The target is indole-3-glycerol-phosphate synthase from Helicobacter.

Target sequence: MMKQNAAQSHITKEQIQNAKVMIHARKSVIDFDTLGRTLAYSPYLSRFEVEAFTRKGDDKPKIAKRFSIQAHFDEVLFLQEASDYAQSKDNDAFLLDLRAQYEKIQSSENGLDTALESISLLRRHSTLPIIHADIFLEPYQILESALFGADNVLIPCAIHSKDSLSDLLHFARKLGFEPCIEVSDKAELKKAIFSGASMLYIPQNALDELLSLVPNTQMIMSDHSSDYGVDIVIIN

Starting nanobody, numbered sequentially along the chain: QVQLVESGGGLVQVGGSLRLSCVVSGSVSSLLDVGWYRQAPGKRREMVADIYLYLRKIYAGSVKGRFTISRDNAKKTSYLQMNNVKPEDTGVYYCRLLVFDDYWGQGTQVTVSS

Here is the predicted structure of the unmutated complex.
């Protein structure tokens, strides 16, 4: 069960610190400027068309499947599961949730094990859009998402100030994303809206409280069924 | 445009060692994911080893413990160190570079003799 109310993200201070350590290690392999120059040669264009995912009339919501990826994930098993999911025409997107890699510092043969490779692996094997969920702290990670072939990003509101979130949104849009912002309470909803968010992820435990407060111009993702009028339902 | 050139192939005795190199040239700022594949006569091309941008390494079960993949980003080169080679390691070895599209070299022949 999530914490006992919708006011708190489940992202711990330890997870944030672990993310910082891992980002620092990756920057020692390829720095921000080199990563940005490499991206300039990328043919990847976002396959996540906001209009196509916006629910119209009485249509059923679009479906995204959450894949929770550890740094030492089994590539063969992952691709098999992703392929089985993608066979149905009713399945519309992947949500690659890489946050599990931060629950403990992972043992690594070279200090750099990361779940990010799941994005590029999946991009090469499927035409379905990929939404990359992560503990997004800084623009470096947004560049990584684009480089590895993600089609959009899911950014947690709780760990950012209004200005920090606005800056990340702006940067992500420069790269062709229309970011989705995770909000779990009224304060986070307000912060996300005033930071310029146009797409929201609202966890199931917050949906009843927040849904009626969301402006009608916003696209909504949630773990809960279409009975609540969401545009994208995330299944597990 | 990106070009890949493999080198280091040749004849090697069973139990011996050989190091293959793959040099990448052209319009790239960095190596991304790099792979080594091999094809024996009459067989499908199979994965041997991959090394990702952040240095995670994946090996086919048949070569794990005997082969080591590495990369030198400054030289835009990947290496495949082949130790304790076996007759089934005979084939054409290709490097593969994933810089948004698949790029393949022309291959280098490895022949393991007794």
């Amino acid at each position: 069960m999530m914490k006992q109310n919708a006011a708190q993200s489940h992202i711990t201070k330890e997870q944030i610190q672990n993310a910082k350590v891992m980002i620092h290690a990756r920057k020692s392999v390829i720095d921000f400027d080199t990563l940005g120059r490499t991206l300039a040669y990328s043919p990847y264009l976002s396959r996540f068309e906001v209009e196509a995912f916006t629910r119209k009339g009485d249509d059923k919501p679009k479906i995204a499947k959450r894949f929770s990826i550890q740094a030492h994930f089994d590539e063969v098993l992952f691709l098999q599961e992703a392929s089985d999911y993608a066979q149905s025409k009713d399945n519309d997107a992947f949500l690659l949730d890489l946050r599990a890699q931060y629950e403990k510092i992972q043992s690594s043969e070279n200090g750099l094990d990361t779940a990010l490779e799941s994005i590029s692996l999946l991009r090469r094997h499927s035409t379905l859009p990929i939404i990359h969920a992560d503990i997004f702290l800084e623009p470096y990670q947004i560049l990584e998402s684009a480089l590895f072939g993600a089609d959009n990003v899911l950014i947690p509101c709780a760990i950012h100030s209004k200005d920090s979130l606005s800056d990340l949104l702006h940067f992500a849009r420069k790269l062709g994303f229309e970011p989705c912002i995770e909000v779990s309470d009224k304060a986070e909803l307000k912060k996300a809206i005033f930071s310029g968010a146009s797409m929201l992820y609202i966890p199931q435990n917050a949906l009843d409280e927040l849904l009626s407060l969301v402006p009608n111009t916003q696209m909504i993702m949630s773990d809960h069924s279409s009975d609540y009028g969401v545009d994208i339902v995330i299944i597990n | 445009q990106v070009q890949l050139v493999e080198s280091g192939g040749g004849l090697v005795q069973v139990g011996g060692s050989l190091r293959l190199s793959c040099v990448v040239s052209g319009s790239v700022s960095s190596l991304l994911d790099v792979g080594w594949y091999r094809q024996a006569p009459g067989k499908r091309r199979e994965m041997v080893a991959d090394i990702y941008l952040y240095l995670r390494k994946i090996y086919a079960g048949s070569v794990k413990g005997r082969f080591t993949i590495s990369r030198d980003n400054a030289k835009k080169t990947s290496y495949l160190q082949m130790n304790n080679v076996k007759p089934e390691d005979t084939g054409v070895y290709y490097c593969r570079l994933l810089v948004f599209d698949d790029y393949w070299g022309q291959g280098t022949q490895v022949t393991v003799s007794s």

All structures and outcomes here are computed predictions, with no experimental confirmation.

## Mutant 1: S30L

Is S30L a gain, a loss or neutral for binding?

Result: Predicted to be neutral.

In CDR1, the binder's S30 only grazes target I30 and T38, and leucine finds no lasting contact at all. The extra hydrophobic surface seems to go unused. The starting design remains the reference, meaning the best design so far, on which each new mutant is built.

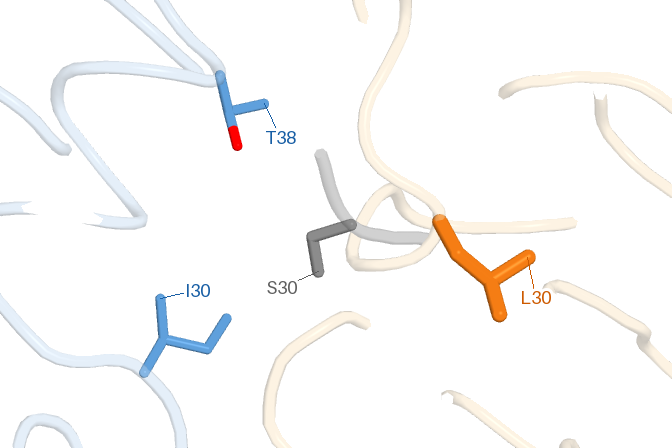
S30L near target I30 and T38, with the old side chain gray, the new one orange and target residues blue. Only one of the repeated predictions is pictured each time, with dashes for its possible hydrogen bonds; the text follows the consensus of the predictions, so the two can differ.

## Mutant 2: S30I, D33Y and L53K

How do S30I, D33Y and L53K together change affinity?

Result: They are predicted to lower it sharply.

In the reference, CDR1 residues S30 and D33 hardly reach the target, while L53 in CDR2 rests against target I30 and F148. Putting a charged lysine beside those hydrophobic groups is a plausible cause. However, the mutant has no reliable pose, and the three replacements cannot be judged separately.

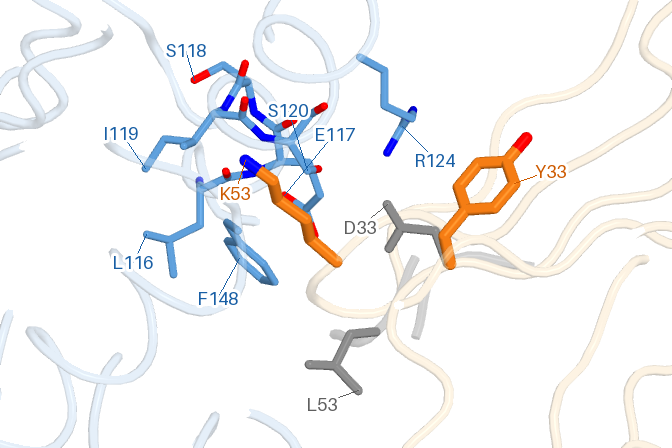
L53K and D33Y, overlaid on the reference pose near target E117, S120, R124 and F148.

## Mutant 3: Y54R

Were the binder to carry Y54R, how would it fare?

Result: Likely far worse than the reference.

Y54 in CDR2 nestles among target R26, V29, I30, T114, E144 and F148, and hydrogen bonds to Y140 and E144. With arginine, the binder cannot be placed confidently. Although arginine could in principle pair with E144, its flexible, charged chain is probably a poor substitute for a flat ring in this pocket.

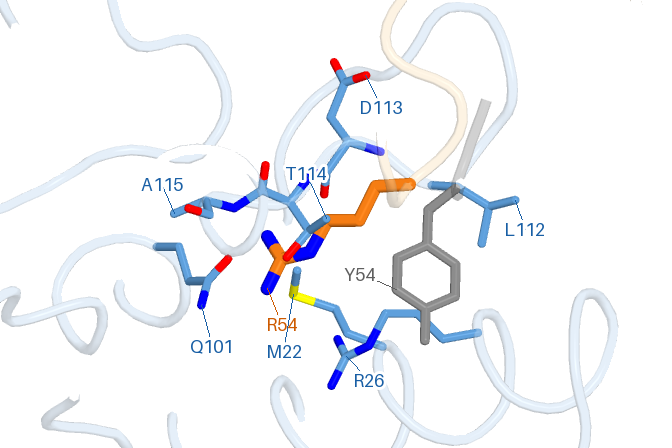
Y54R, overlaid on the reference pose near target R26, L112 and T114.

## Mutant 4: Y52F and V99Q

Does the mutant with Y52F and V99Q gain or lose affinity?

Result: It gains a great deal of predicted affinity and becomes the reference.

Position 52 in CDR2 sheds its hydroxyl but still leans on target E117. In CDR3, Q99 brushes target T38, where valine had no stable contact. Elsewhere, the backbones of binder S30 and Y54 gain hydrogen bonds to target T38 and L112, respectively, while binder R56 loses one to target A71.

Binder R96 also no longer sits close to target R124, which may relieve repulsion between positive charges. Neither replacement can take the credit alone.

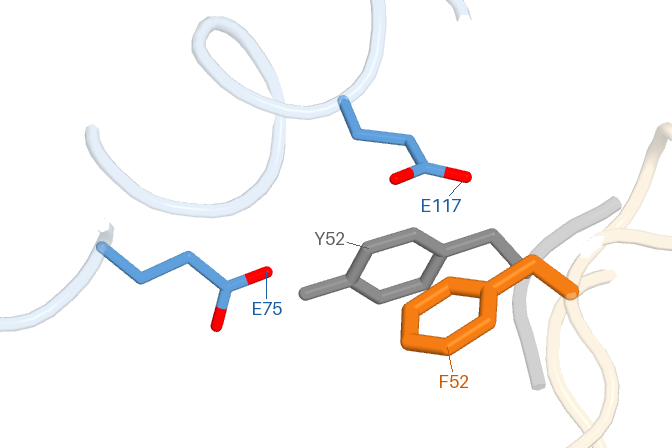
Y52F beside target E75 and E117.

## Mutant 5: F100G

After F100G, how well does this nanobody bind?

Result: Much less well than before, according to the prediction.

F100 in CDR3 lies against target Y41, S42, P43, Y44 and L147. Glycine trades all that packing for a backbone hydrogen bond with S42. Binder D50 gains a salt bridge to target R124, but the new polar contacts apparently cannot make up for the ring.

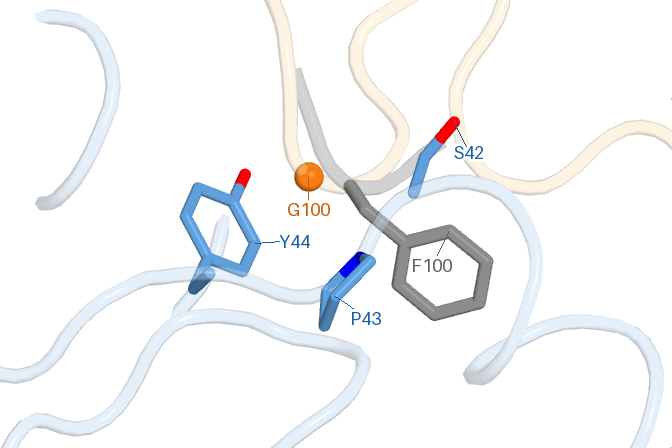
F100G near target S42, P43 and Y44, with the old binder overlaid on the new pose.

## Mutant 6: L98Y and F100G

What is the net effect of combining L98Y with F100G?

Result: A net loss in predicted binding.

In CDR3, tyrosine at 98 lies against target R124 as leucine did, while G100 only skims the patch that the phenylalanine covered. The pose shifts: binder L31 meets target I30 and T34, but binder S27 and S29 lose their packing against target Y41 and R37. The loss is smaller than with F100G alone, suggesting that Y98 partly compensates.

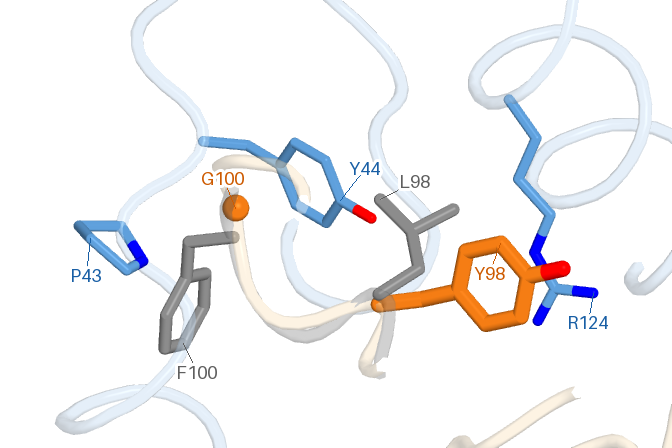
L98Y and F100G near target P43, Y44 and R124, with the old binder overlaid on the new pose.

## Mutant 7: Y54W

Should Y54W be labelled a gain, a loss or neutral?

Result: A large predicted loss.

In the reference, Y54 fits against target R26, V29, L112 and F148 and hydrogen bonds to Y140 and E144. Tryptophan yields no trustworthy pose. It is bulkier and lacks the hydroxyl, so being aromatic appears insufficient here.

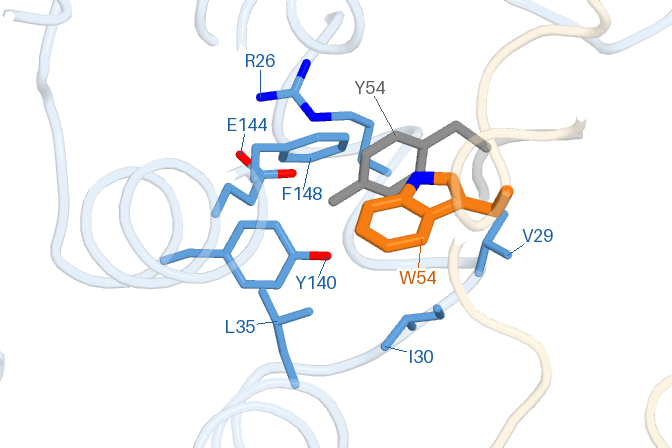
Y54W among target R26, V29, Y140, E144 and F148.

## Mutant 8: S27G

What does S27G do to affinity?

Result: It lowers the predicted affinity.

S27 in CDR1 sits against target Y41, which glycine scarcely reaches. Nearby, binder S29 loses its packing with target R37 and T38, and binder S30 loses its hydrogen bond to T38. Glycine allows more backbone freedom, so it may loosen this whole stretch of the loop.

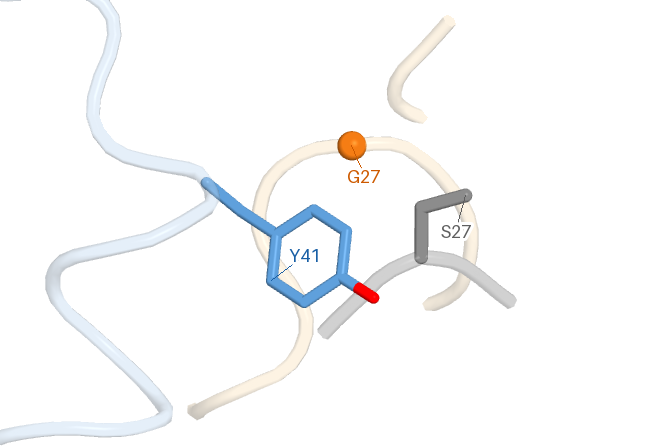
S27G beside target Y41.

## Mutant 9: S29I

How would a binder carrying S29I compare with the reference?

Result: It is predicted to bind better, and becomes the new reference.

Serine at this CDR1 position contacts R37 and T38 on a target helix. Isoleucine keeps R37, and its branched hydrocarbon may suit the nonpolar stem of that arginine.

The benefit could also be indirect. Binder L32 now meets target T38, and binder D33 gains a hydrogen bond to target S120 and a salt bridge to R124, although the backbone bonds to target T38 and L112 disappear.

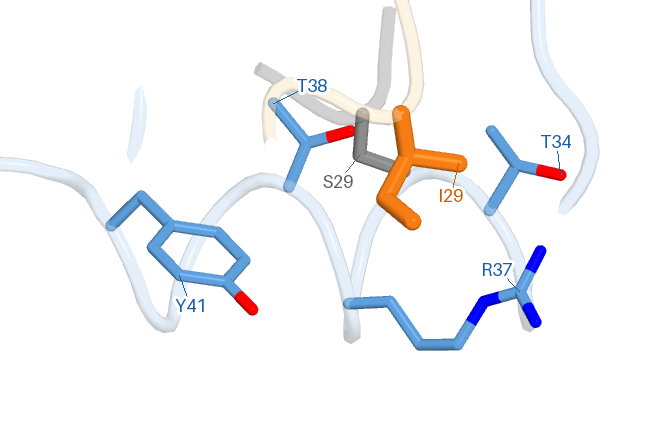
S29I near target T34, R37, T38 and Y41.

## Mutant 10: L32H and F52T

Is affinity gained or lost with L32H and F52T?

Result: Predicted affinity falls steeply.

In the reference, L32 in CDR1 touches target T38 and L147, and F52 in CDR2 covers target E117 and L121. Both replacements are more polar, and threonine is also much smaller than phenylalanine. Lost hydrophobic packing is a reasonable guess, but no dependable pose emerges, and either change could be responsible.

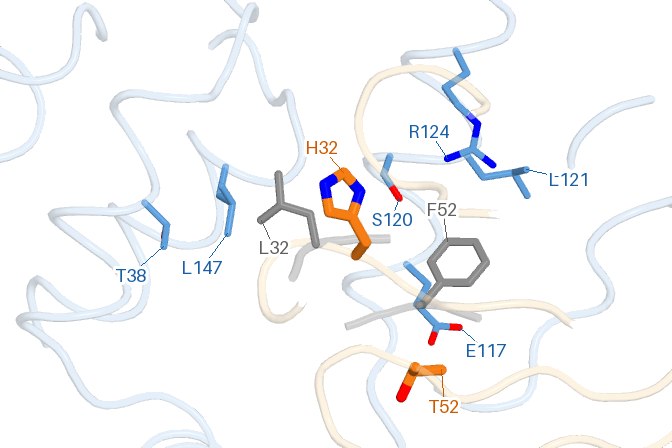
L32H and F52T near target T38, E117, L121 and L147.

## Mutant 11: K57T

With K57T in place, how well does the nanobody bind?

Result: About as well as before, by prediction, so K57 stays.

Neither lysine nor threonine at this CDR2 position holds a contact with the target, which probably explains the tolerance. Small shifts around binder Y54 and F100 bring no clear net change.

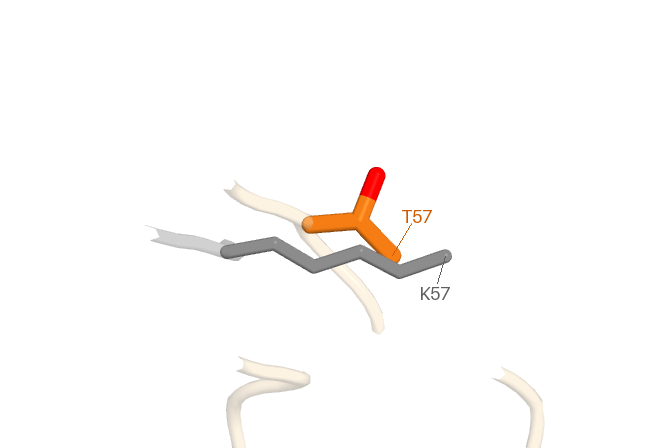
K57T, with no target residue close enough to be drawn.

## Mutant 12: Y54F and L98N

What is the overall effect of Y54F with L98N?

Result: A net loss in modelled binding.

F54 retains most of the tyrosine's packing, but without a hydroxyl it loses the hydrogen bonds to target Y140 and E144. N98 still contacts target R124, whose salt bridge passes from binder D33 to D50. The missing hydroxyl is a natural explanation, though L98N may contribute.

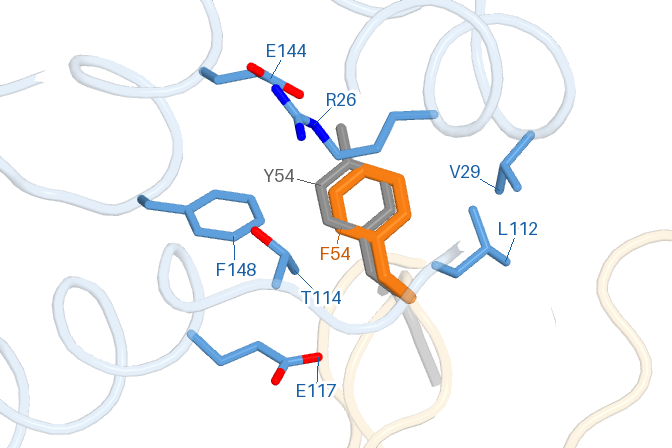
Y54F among target R26, V29, T114, E144 and F148.

## Mutant 13: F100G

On the reference that now carries I29, is F100G a gain, a loss or neutral?

Result: Neutral in the prediction, so the reference is unchanged.

Here F100 packs against only target Y41 and P43, a smaller patch than it covered before mutant 5, so there is probably less to lose. Glycine lightly touches target S42, P43 and Y44, while binder D50 and F52 pick up contacts with target R124. The cost of a replacement can depend on the rest of the binder.

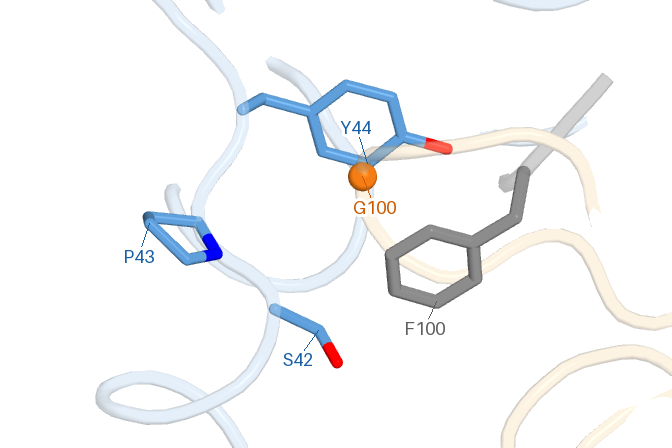
F100G beside target S42, P43 and Y44, with the old binder overlaid on the new pose.

## Mutant 14: L53Y and F100M

How does affinity respond to L53Y and F100M?

Result: It is expected to drop substantially.

Leucine at 53 contacts target V29, I30 and F148. Tyrosine gives up V29 but adds L35, L147 and E144, hydrogen bonding to the last. Meanwhile, M100 keeps only a faint contact with target Y41.

The pose shifts, separating binder I29 from target R37 and breaking the bonds from binder D33 to target S120 and R124. The local gains seem to be outweighed, though neither replacement is tested alone.

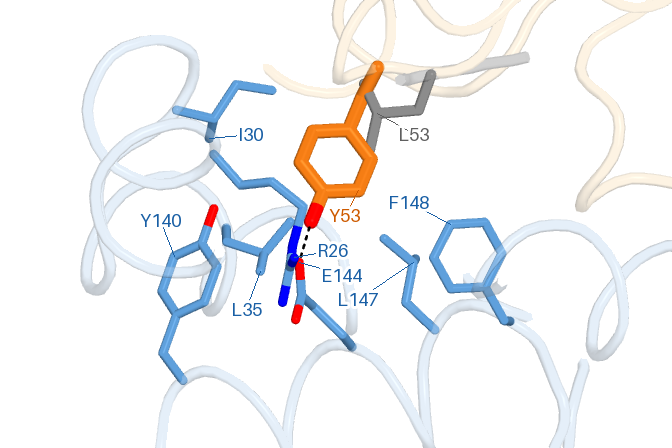
L53Y among target I30, L35, E144, L147 and F148.

## Mutant 15: Y54K and Q99Y

If the binder carried Y54K and Q99Y, how would it fare?

Result: Likely much worse than the reference.

Lysine removes the ring and hydroxyl that Y54 brings to its pocket, and tyrosine replaces a glutamine resting on target Y44. The resulting pose is too uncertain to interpret. The resemblance to Y54R points toward position 54, without clearing Q99Y.

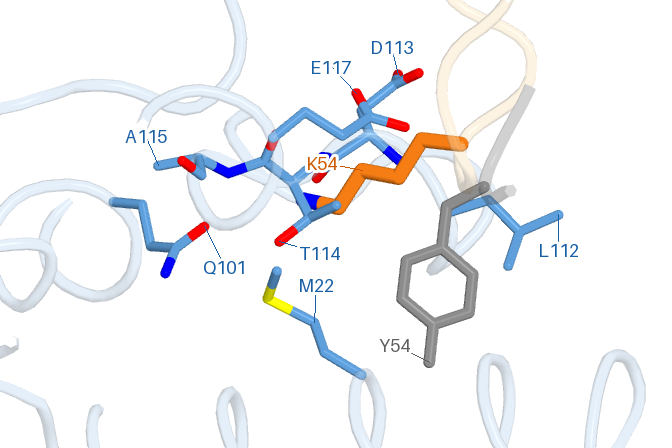
Y54K, overlaid on the reference pose near target L112, T114 and E117.

## Mutant 16: L55G, L98Y and F100G

Does the binder gain or lose affinity with L55G, L98Y and F100G?

Result: It gains predicted affinity, and all three replacements are kept.

L55 in CDR2 only brushes target L112 and E117, so glycine sacrifices little. G100 gives up the ring's packing against target Y41 and P43. Y98 takes over leucine's contact with target R124, which also gains packing from binder F52 and a salt bridge from binder D50.

Those gains also appear with F100G alone, which is neutral on this reference, so the contacts do not fully explain the improvement. It seems to require L55G, L98Y or both.

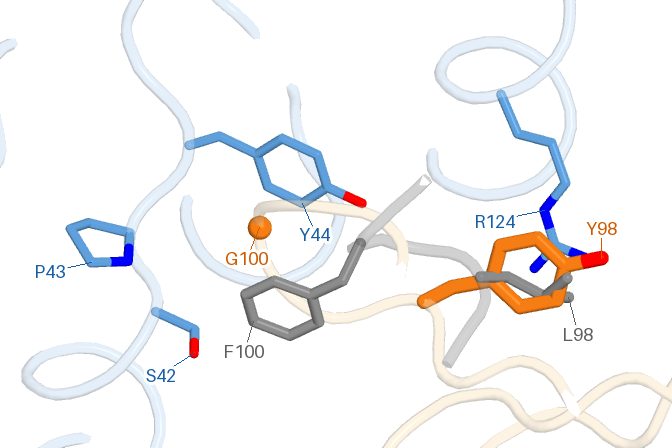
L98Y and F100G near target S42, P43, Y44 and R124, with the old binder overlaid on the new pose.

## What this target wants

The best design is mutant 16, which carries S29I, Y52F, L55G, L98Y, V99Q and F100G. It is predicted to bind far better than the start, with a confidently modelled interface.

Final sequence: QVQLVESGGGLVQVGGSLRLSCVVSGSVISLLDVGWYRQAPGKRREMVADIFLYGRKIYAGSVKGRFTISRDNAKKTSYLQMNNVKPEDTGVYYCRLYQGDDYWGQGTQVTVSS

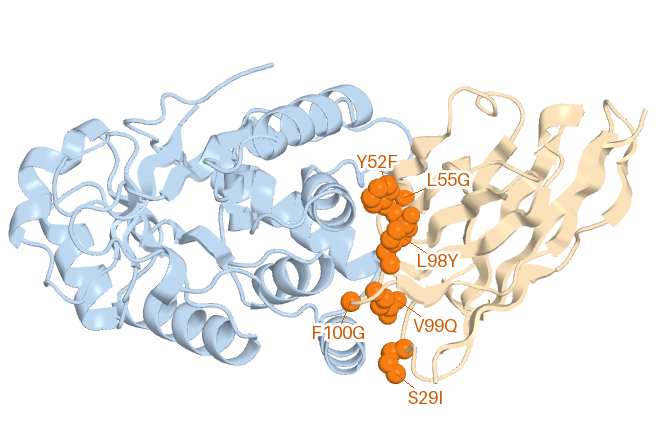
The final complex, with the target pale blue, the binder pale orange and side chains that differ from the start as orange spheres.

Above all, the predictions favor tyrosine at binder position 54, with its ring against target V29, I30 and F148 and its hydroxyl reaching Y140 and E144. They also favor keeping hydrophobic L32, F52 and L53, although these are only changed in combinations. Binder R56, which pairs with target E75 and E117, and I58, which contacts E75 and L121, remain untested.

In CDR1, the preference is for serine over glycine at 27, against target Y41, and isoleucine over serine at 29, against target R37. The best design surrounds target R124 with two acids, D33 and D50, and two aromatic rings, F52 and Y98.

Binder positions 30 and 57 each tolerate the single replacement tried. The predictions argue against positive charge or extra bulk at 54, and more tentatively at 53, and against removing F100 while its ring still covers a broad patch of the target.